Mutating a nanobody against a DUF6389 family protein

The target is a bacterial DUF6389 family protein: MDKLISVESYQKELLAILRAHSEQALITLQALDTVLPEKTSAIQIGIHPNQEQDGTFTVMIHLDGPDLYVLNKAIEAYRTLFDVQYGEEGELEPEVPLFNSFNPPFEVNDVIVDTCFLWLEELWKSYGGTKSNIPAEVFGEDGYGSEEFKALTP

The starting nanobody, numbered sequentially like the target, is: QVQLVESGGGLVQAGGSLRLSCAASGRGFRASNMGWFRQAPGKEREFVAVVRWVSGTTDYAHSVKGRFTISRDNAKNTVYLQMNSLKPEDTAVYYCAVQVIRGGEPIYKYWGQGTQVTVSS

Predicted structure:
Amino acid sequence: MDKLISVESYQKELLAILRAHSEQALITLQALDTVLPEKTSAIQIGIHPNQEQDGTFTVMIHLDGPDLYVLNKAIEAYRTLFDVQYGEEGELEPEVPLFNSFNPPFEVNDVIVDTCFLWLEELWKSYGGTKSNIPAEVFGEDGYGSEEFKALTP
Amino acid sequence: QVQLVESGGGLVQAGGSLRLSCAASGRGFRASNMGWFRQAPGKEREFVAVVRWVSGTTDYAHSVKGRFTISRDNAKNTVYLQMNSLKPEDTAVYYCAVQVIRGGEPIYKYWGQGTQVTVSS
């Protein structure tokens, strides 16, 4: 029987790679807290996969409140928690699990978002939340994933 | 694919009140801020009010603060605009809009067709 990478294997491998980046993501969150504007009403962590479902995606912090441009400009250096890009040789960097992007074996973007929800929930518990206890949640762009959003609790 | 349907517009005398409703359907909007905009004849569309998803906080254009109240019923996927002490200058087409984050940028991507509010003196 000829098997493609399963959802479970893809998710397990991706989660392991995300966890290998948890320390750097925590450092980023701690730095973000030092520059967090006072008028910030909420934090939303977005998972932004490529619409072509090629395995690339970005995990990015978005501040909500009055004057979104000013708020998010203040944290510009610390907005990205994880980013998968093409390297110089066309390989994904970091090395996330591979699949045939021309004929994907499952709804890759949904699995990416679901896996990131798991990682970000554990990351947020390690982080402990902002000093002012600003409410936070995660979401997948365009509603990707099993849940449209999930609240993050310390 | 988000659809927004406004209702509750009409003709009212100055000093009167109206309540606008906007029913949202589809997927990808529940984690989004929702707002009202308006466009008077010969003018640019302008911000009126927003209710934020996570915090539940609200914000208003200066010209309507104290007179208009935005609220949100998440169980019904509906946002309301209670408009009190209406003035002739409030006459406009009122649009419901949903603010999403696309490619890292917040945008008002989805818009209703609008509902006419006319305030006579």

All structures and binding effects here come from computation, not measurement.

Will the nanobody mutations V54I, T57Y and R102K let it engage the target more strongly?

Result: No, it is predicted to bind about as strongly. In CDR2, I54 trades the target's Q44 and P135 for D64, and Y57 reaches target G65 and P66. In CDR3, K102 preserves the salt bridges to target E141 and D142. The starting design remains the incumbent, the best so far.

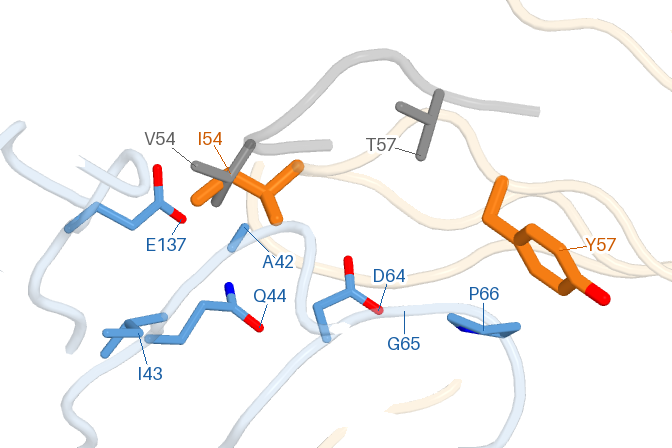
V54I and T57Y near target A42, G65, P66 and E137, with old side chains gray, new ones orange and target residues blue. Dashes in these pictures mark polar contacts in a single prediction; the discussion ignores those that don't recur across predictions.

What do G28T, N33S and Q99E do to affinity?

Result: They lower predicted affinity sharply. The mutant has no reliable pose to inspect, but two CDR1 hydrogen bonds are at stake: G28's backbone to target E148, and N33 to target D64.

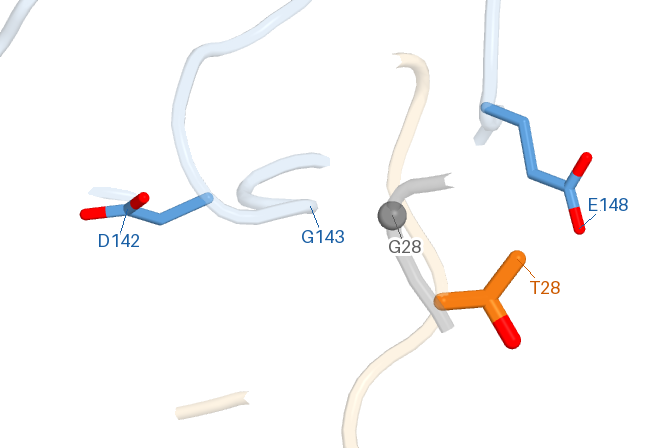
G28T near target D142, G143 and E148.

Could A31H with N33T give the binder a tighter hold?

Result: No, the modelled hold is much looser. H31 lies against target Q44, E137, F139 and F149, but the shorter, branched T33 drops the bond to target D64. The binder's R52 and W53 also lose their original hydrogen bonds, and these losses may outweigh the added packing.

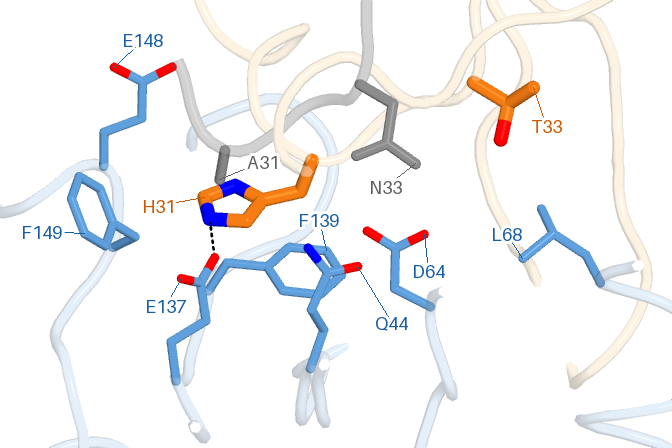
A31H and N33T near target Q44, D64, E137 and F139.

Does the R30Y, N33T mutant hold on more tightly?

Result: Seemingly not; its predicted grip loosens. Y30 hydrogen-bonds to target E137 and meets the F139 and F149 rings, but the pose shifts. T33 again misses target D64, and the binder's A31 loses its backbone bond to target Q44.

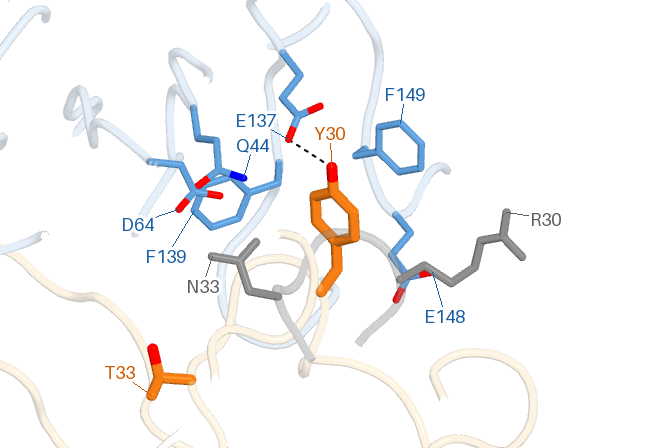
R30Y and N33T near target D64, E137, E148 and F149.

Will D59M and G104R let the binder engage more strongly?

Result: No, weaker binding is expected. M59 in CDR2 finds no lasting partner. R104 in CDR3 forms a salt bridge with target E76 but sits near target R79, whose positive charge may repel it. The binder's N33 and W53 both lose hydrogen bonds.

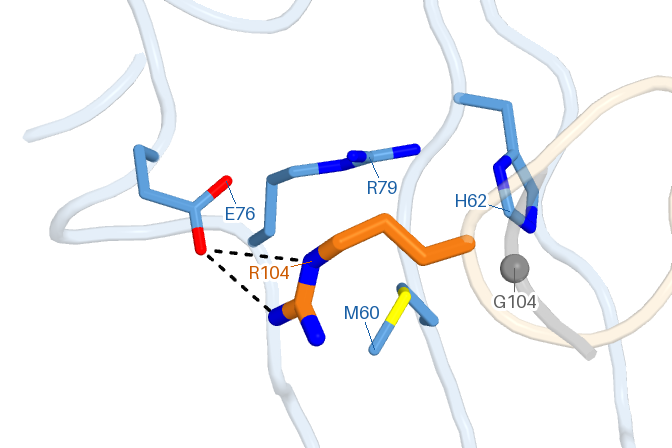
G104R near target M60, E76 and R79.

What do A31Y, R52Q and S55G do to affinity?

Result: Computed affinity falls steeply. No dependable pose emerges, so the cause is uncertain. Tyrosine may crowd the site by target Q44, while the CDR2 mutations shorten or remove side chains that rested on target D64, G65 and S41.

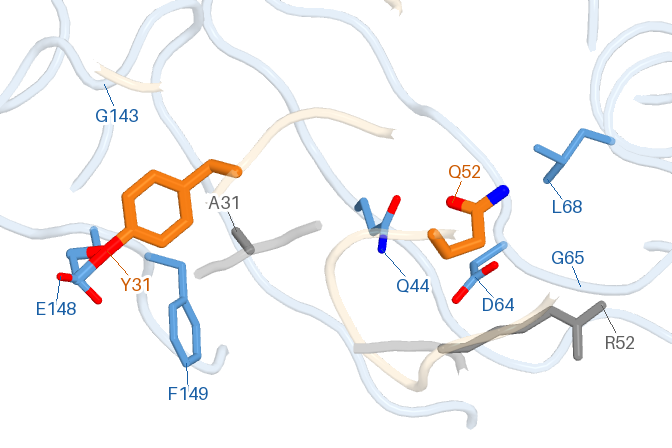
A31Y and R52Q near target Q44, D64 and G65.

Could G28T, R52L and S55R tighten the hold?

Result: No, the predicted hold is looser. R55 gains a salt bridge to target E137, and L52 meets target L68. However, the pose moves, and binder positions 28, 31, 33 and 52 lose their hydrogen bonds, probably more than one new ion pair can repay.

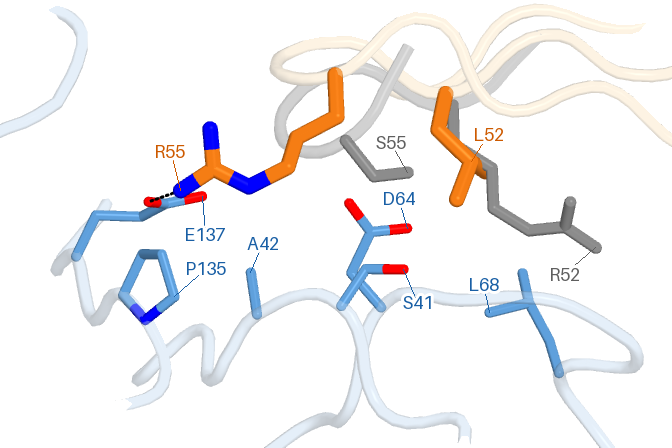
S55R and R52L near target A42, L68 and E137, with the old binder laid onto the new pose.

Does the A31H, Q99L, R102K mutant grip more tightly?

Result: Seemingly yes; predicted binding improves, and this becomes the incumbent. H31 keeps the backbone bond to target Q44 and adds packing against F139, E148 and F149. L99 only grazes target L68, and K102 retains both salt bridges. Histidine's ring plausibly suits that aromatic patch, this time with the binder's N33 intact, though no mutation is isolated.

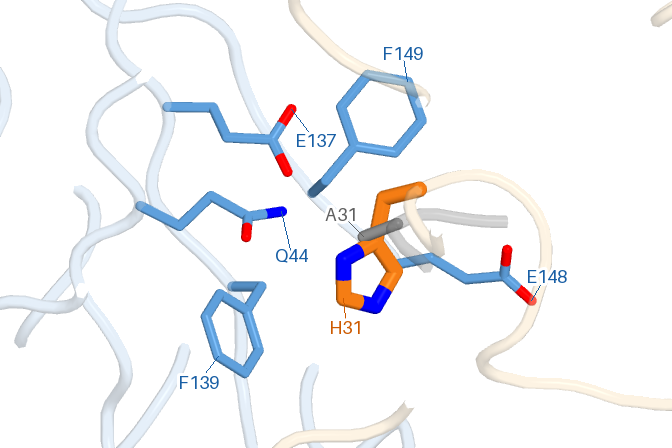
A31H near target Q44, F139, E148 and F149.

Will R27H let the new incumbent engage more strongly?

Result: No, far less strongly in the prediction. The long CDR1 arginine hydrogen-bonds to the target backbone at G143 and G145 and leans on E148. Histidine keeps none of this, probably for lack of reach.

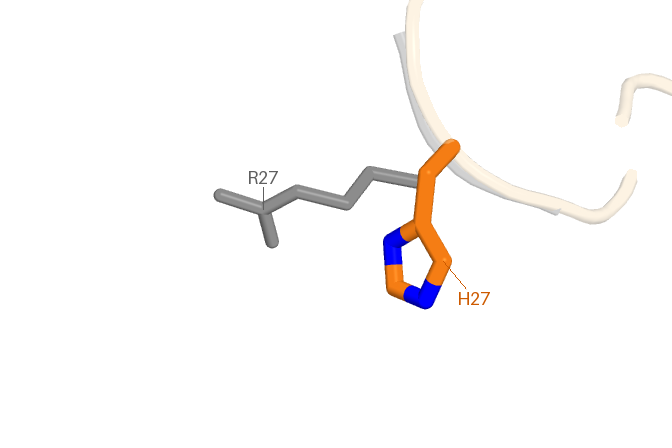
R27H, with the old binder laid onto the new pose and no target residue close enough to draw.

What does G104I do to affinity?

Result: Nothing meaningful; predicted affinity holds steady. Isoleucine rests on target M60, which glycine only brushes, but this hydrophobic contact brings no evident benefit. The incumbent keeps G104.

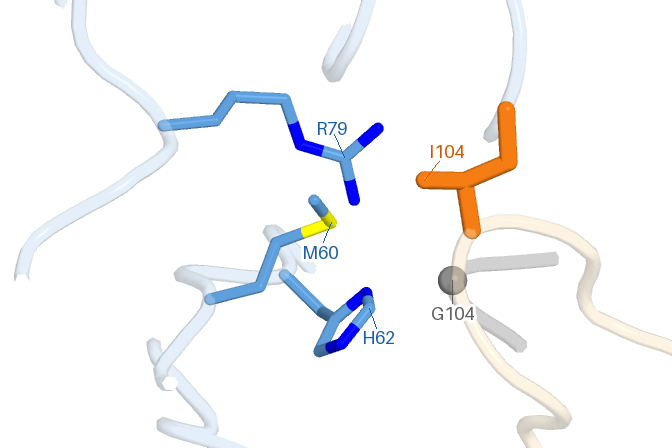
G104I near target M60, H62 and R79.

Could S32A and I101Y give a tighter hold?

Result: Yes, the modelled hold tightens, and both carry forward. Y101 in CDR3 meets target H62 and F139 as isoleucine did, perhaps fitting those rings better. A32 has no stable target contact, but nearby F29 and R30 gain a backbone bond and a salt bridge, respectively, to target E148. Either mutation could be responsible.

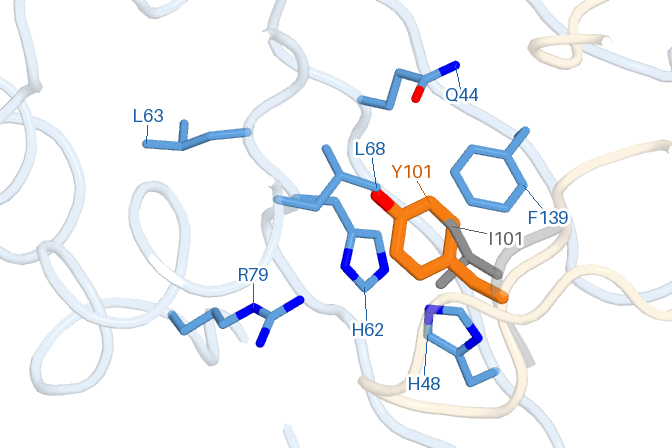
I101Y near target H62 and F139.

Does the Y101S mutant hold on more tightly?

Result: Seemingly not; its computed grip loosens drastically. No trustworthy pose remains. Serine is presumably too small and polar to cover target H62 and F139 as tyrosine and isoleucine do.

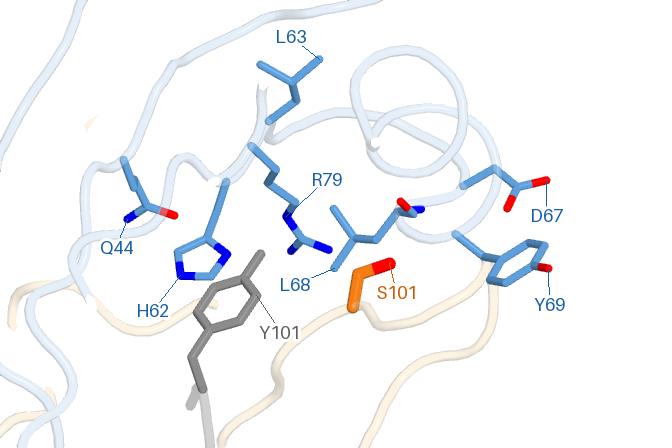
Y101S near target H62 and L68, with the mutant laid onto the earlier design's pose.

Will R27I, G28T and P106D strengthen engagement?

Result: No, predicted binding is far weaker. The mutant cannot be placed with confidence. Isoleucine cannot reproduce R27's side-chain hydrogen bonds, threonine may strain CDR1, and aspartate puts a charge where CDR3's proline met the target's hydrophobic L68.

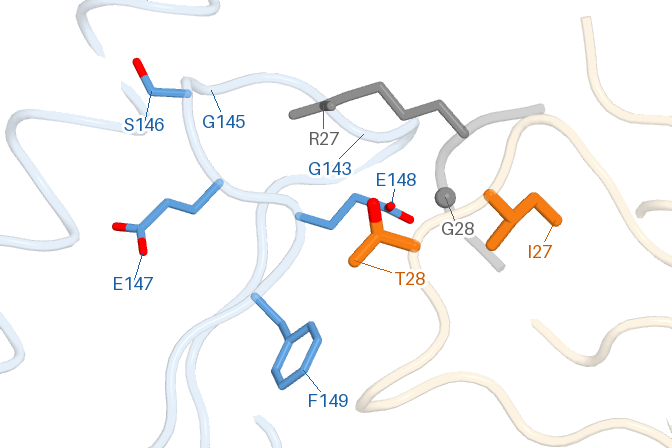
R27I and G28T near target G143, G145 and E148, with the mutant laid onto the earlier design's pose.

What does M34S do to affinity?

Result: It raises predicted affinity and joins the incumbent. Neither methionine nor serine steadily touches the target here. Elsewhere in CDR1, R27 gains a bond to the backbone of target S146, and R30 settles against target E148 and F149. The smaller residue may act indirectly, letting the loop seat better.

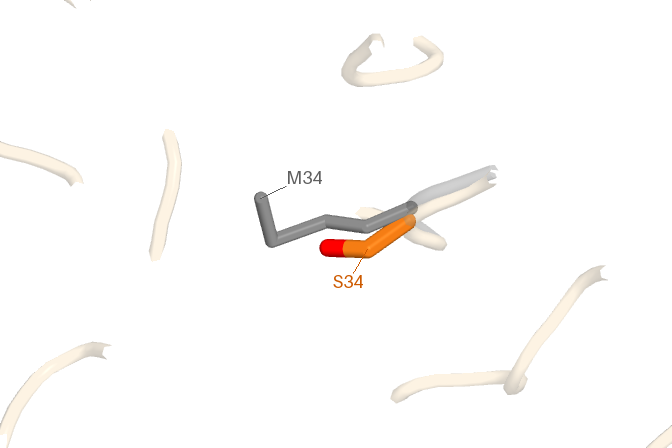
M34S, with no target residue close enough to draw.

Could G103P give the binder a tighter hold?

Result: No, a far looser hold is predicted. This CDR3 glycine's backbone bonds to target E141, whereas proline packs against target H48 and M60 instead. Proline lacks a backbone NH and restricts loop shape, and either could explain the loss.

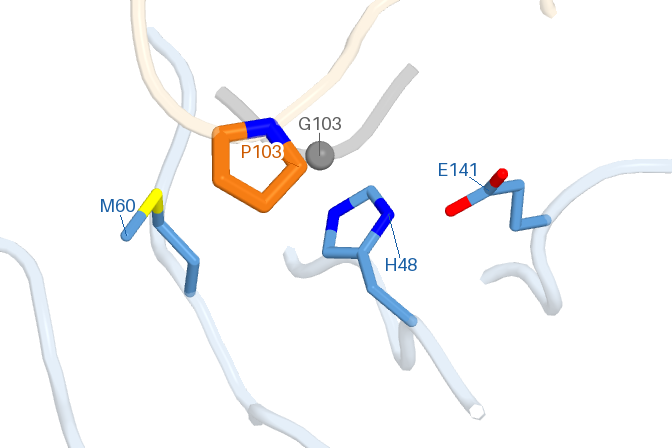
G103P near target H48, M60 and E141.

Does the G28S, Y101F mutant grip more tightly?

Result: Seemingly not; its modelled grip weakens greatly. F101 still covers target H62 and F139, but binder positions 28, 29 and 30 all lose their backbone bonds to target E148. That suggests the glycine matters, although tyrosine's missing hydroxyl cannot be ruled out.

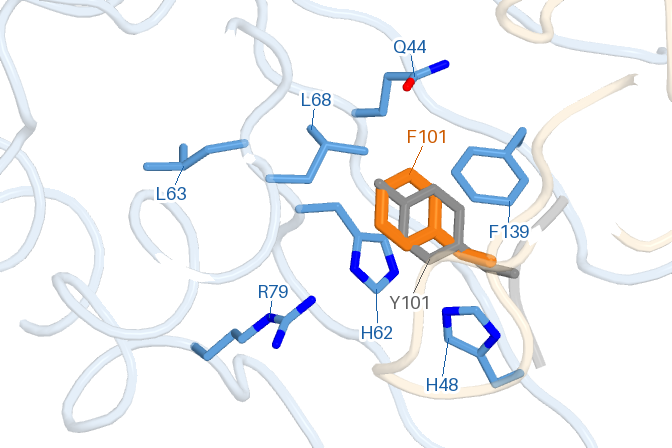
Y101F near target H62 and F139.

Will N33T and V54I let the binder engage more strongly?

Result: No, it is expected to bind less strongly. I54 keeps valine's partners, target A42, Q44, P135 and E137. T33 again gives up the hydrogen bond to target D64, which seems the likelier cause.

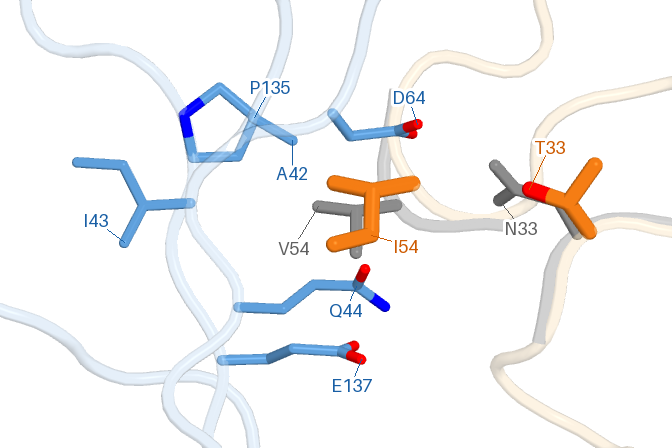
V54I and N33T near target A42, D64, P135 and E137.

The overall best design carries A31H, S32A, M34S, Q99L, I101Y and R102K. Its interface is confidently modelled, and it is predicted to bind far better than the start.

Its sequence is: QVQLVESGGGLVQAGGSLRLSCAASGRGFRHANSGWFRQAPGKEREFVAVVRWVSGTTDYAHSVKGRFTISRDNAKNTVYLQMNSLKPEDTAVYYCAVLVYKGGEPIYKYWGQGTQVTVSS

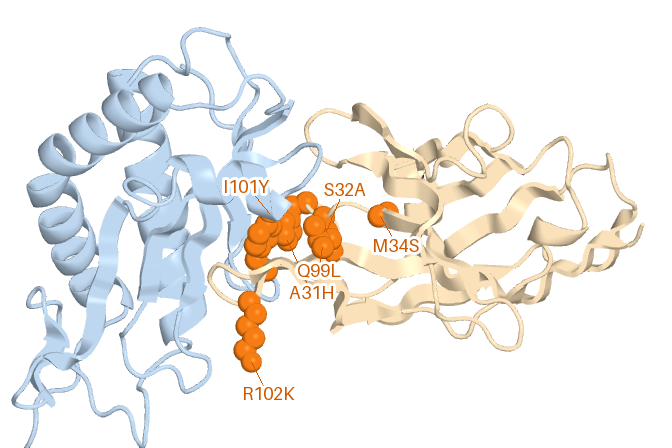
The final complex, with the target pale blue, the binder pale orange and side chains that differ from the start as orange spheres.

So what does this target want? The predictions favor a CDR1 that presents the backbone of positions 28 to 30 to target E148, with a long arginine at 27 reaching the target's G143 to S146 loop. They also favor glycine at binder position 28 and asparagine at 33, the latter bonded to target D64. Every mutant altering either does worse, although neither is changed alone. Histidine at 31, beside target F139 and F149, and small residues at 32 and 34 complete the favored loop, with only serine 34 shown to help by itself.

In CDR2, the favored design keeps R52 along target D64 to P66, W53 on target F149 and a branched hydrophobic residue at 54. CDR3 does best with a bulky side chain at 101, here tyrosine, against target H62 and F139. It also keeps glycine at 103 for a backbone bond to target E141, and a positive charge near target D142, supplied in the end by the binder's K109.

The predictions argue against shrinking binder positions 27 or 101, placing proline at 103 and, less certainly, bringing a positive charge near target R79. Above all, they discourage trading established hydrogen bonds for extra packing.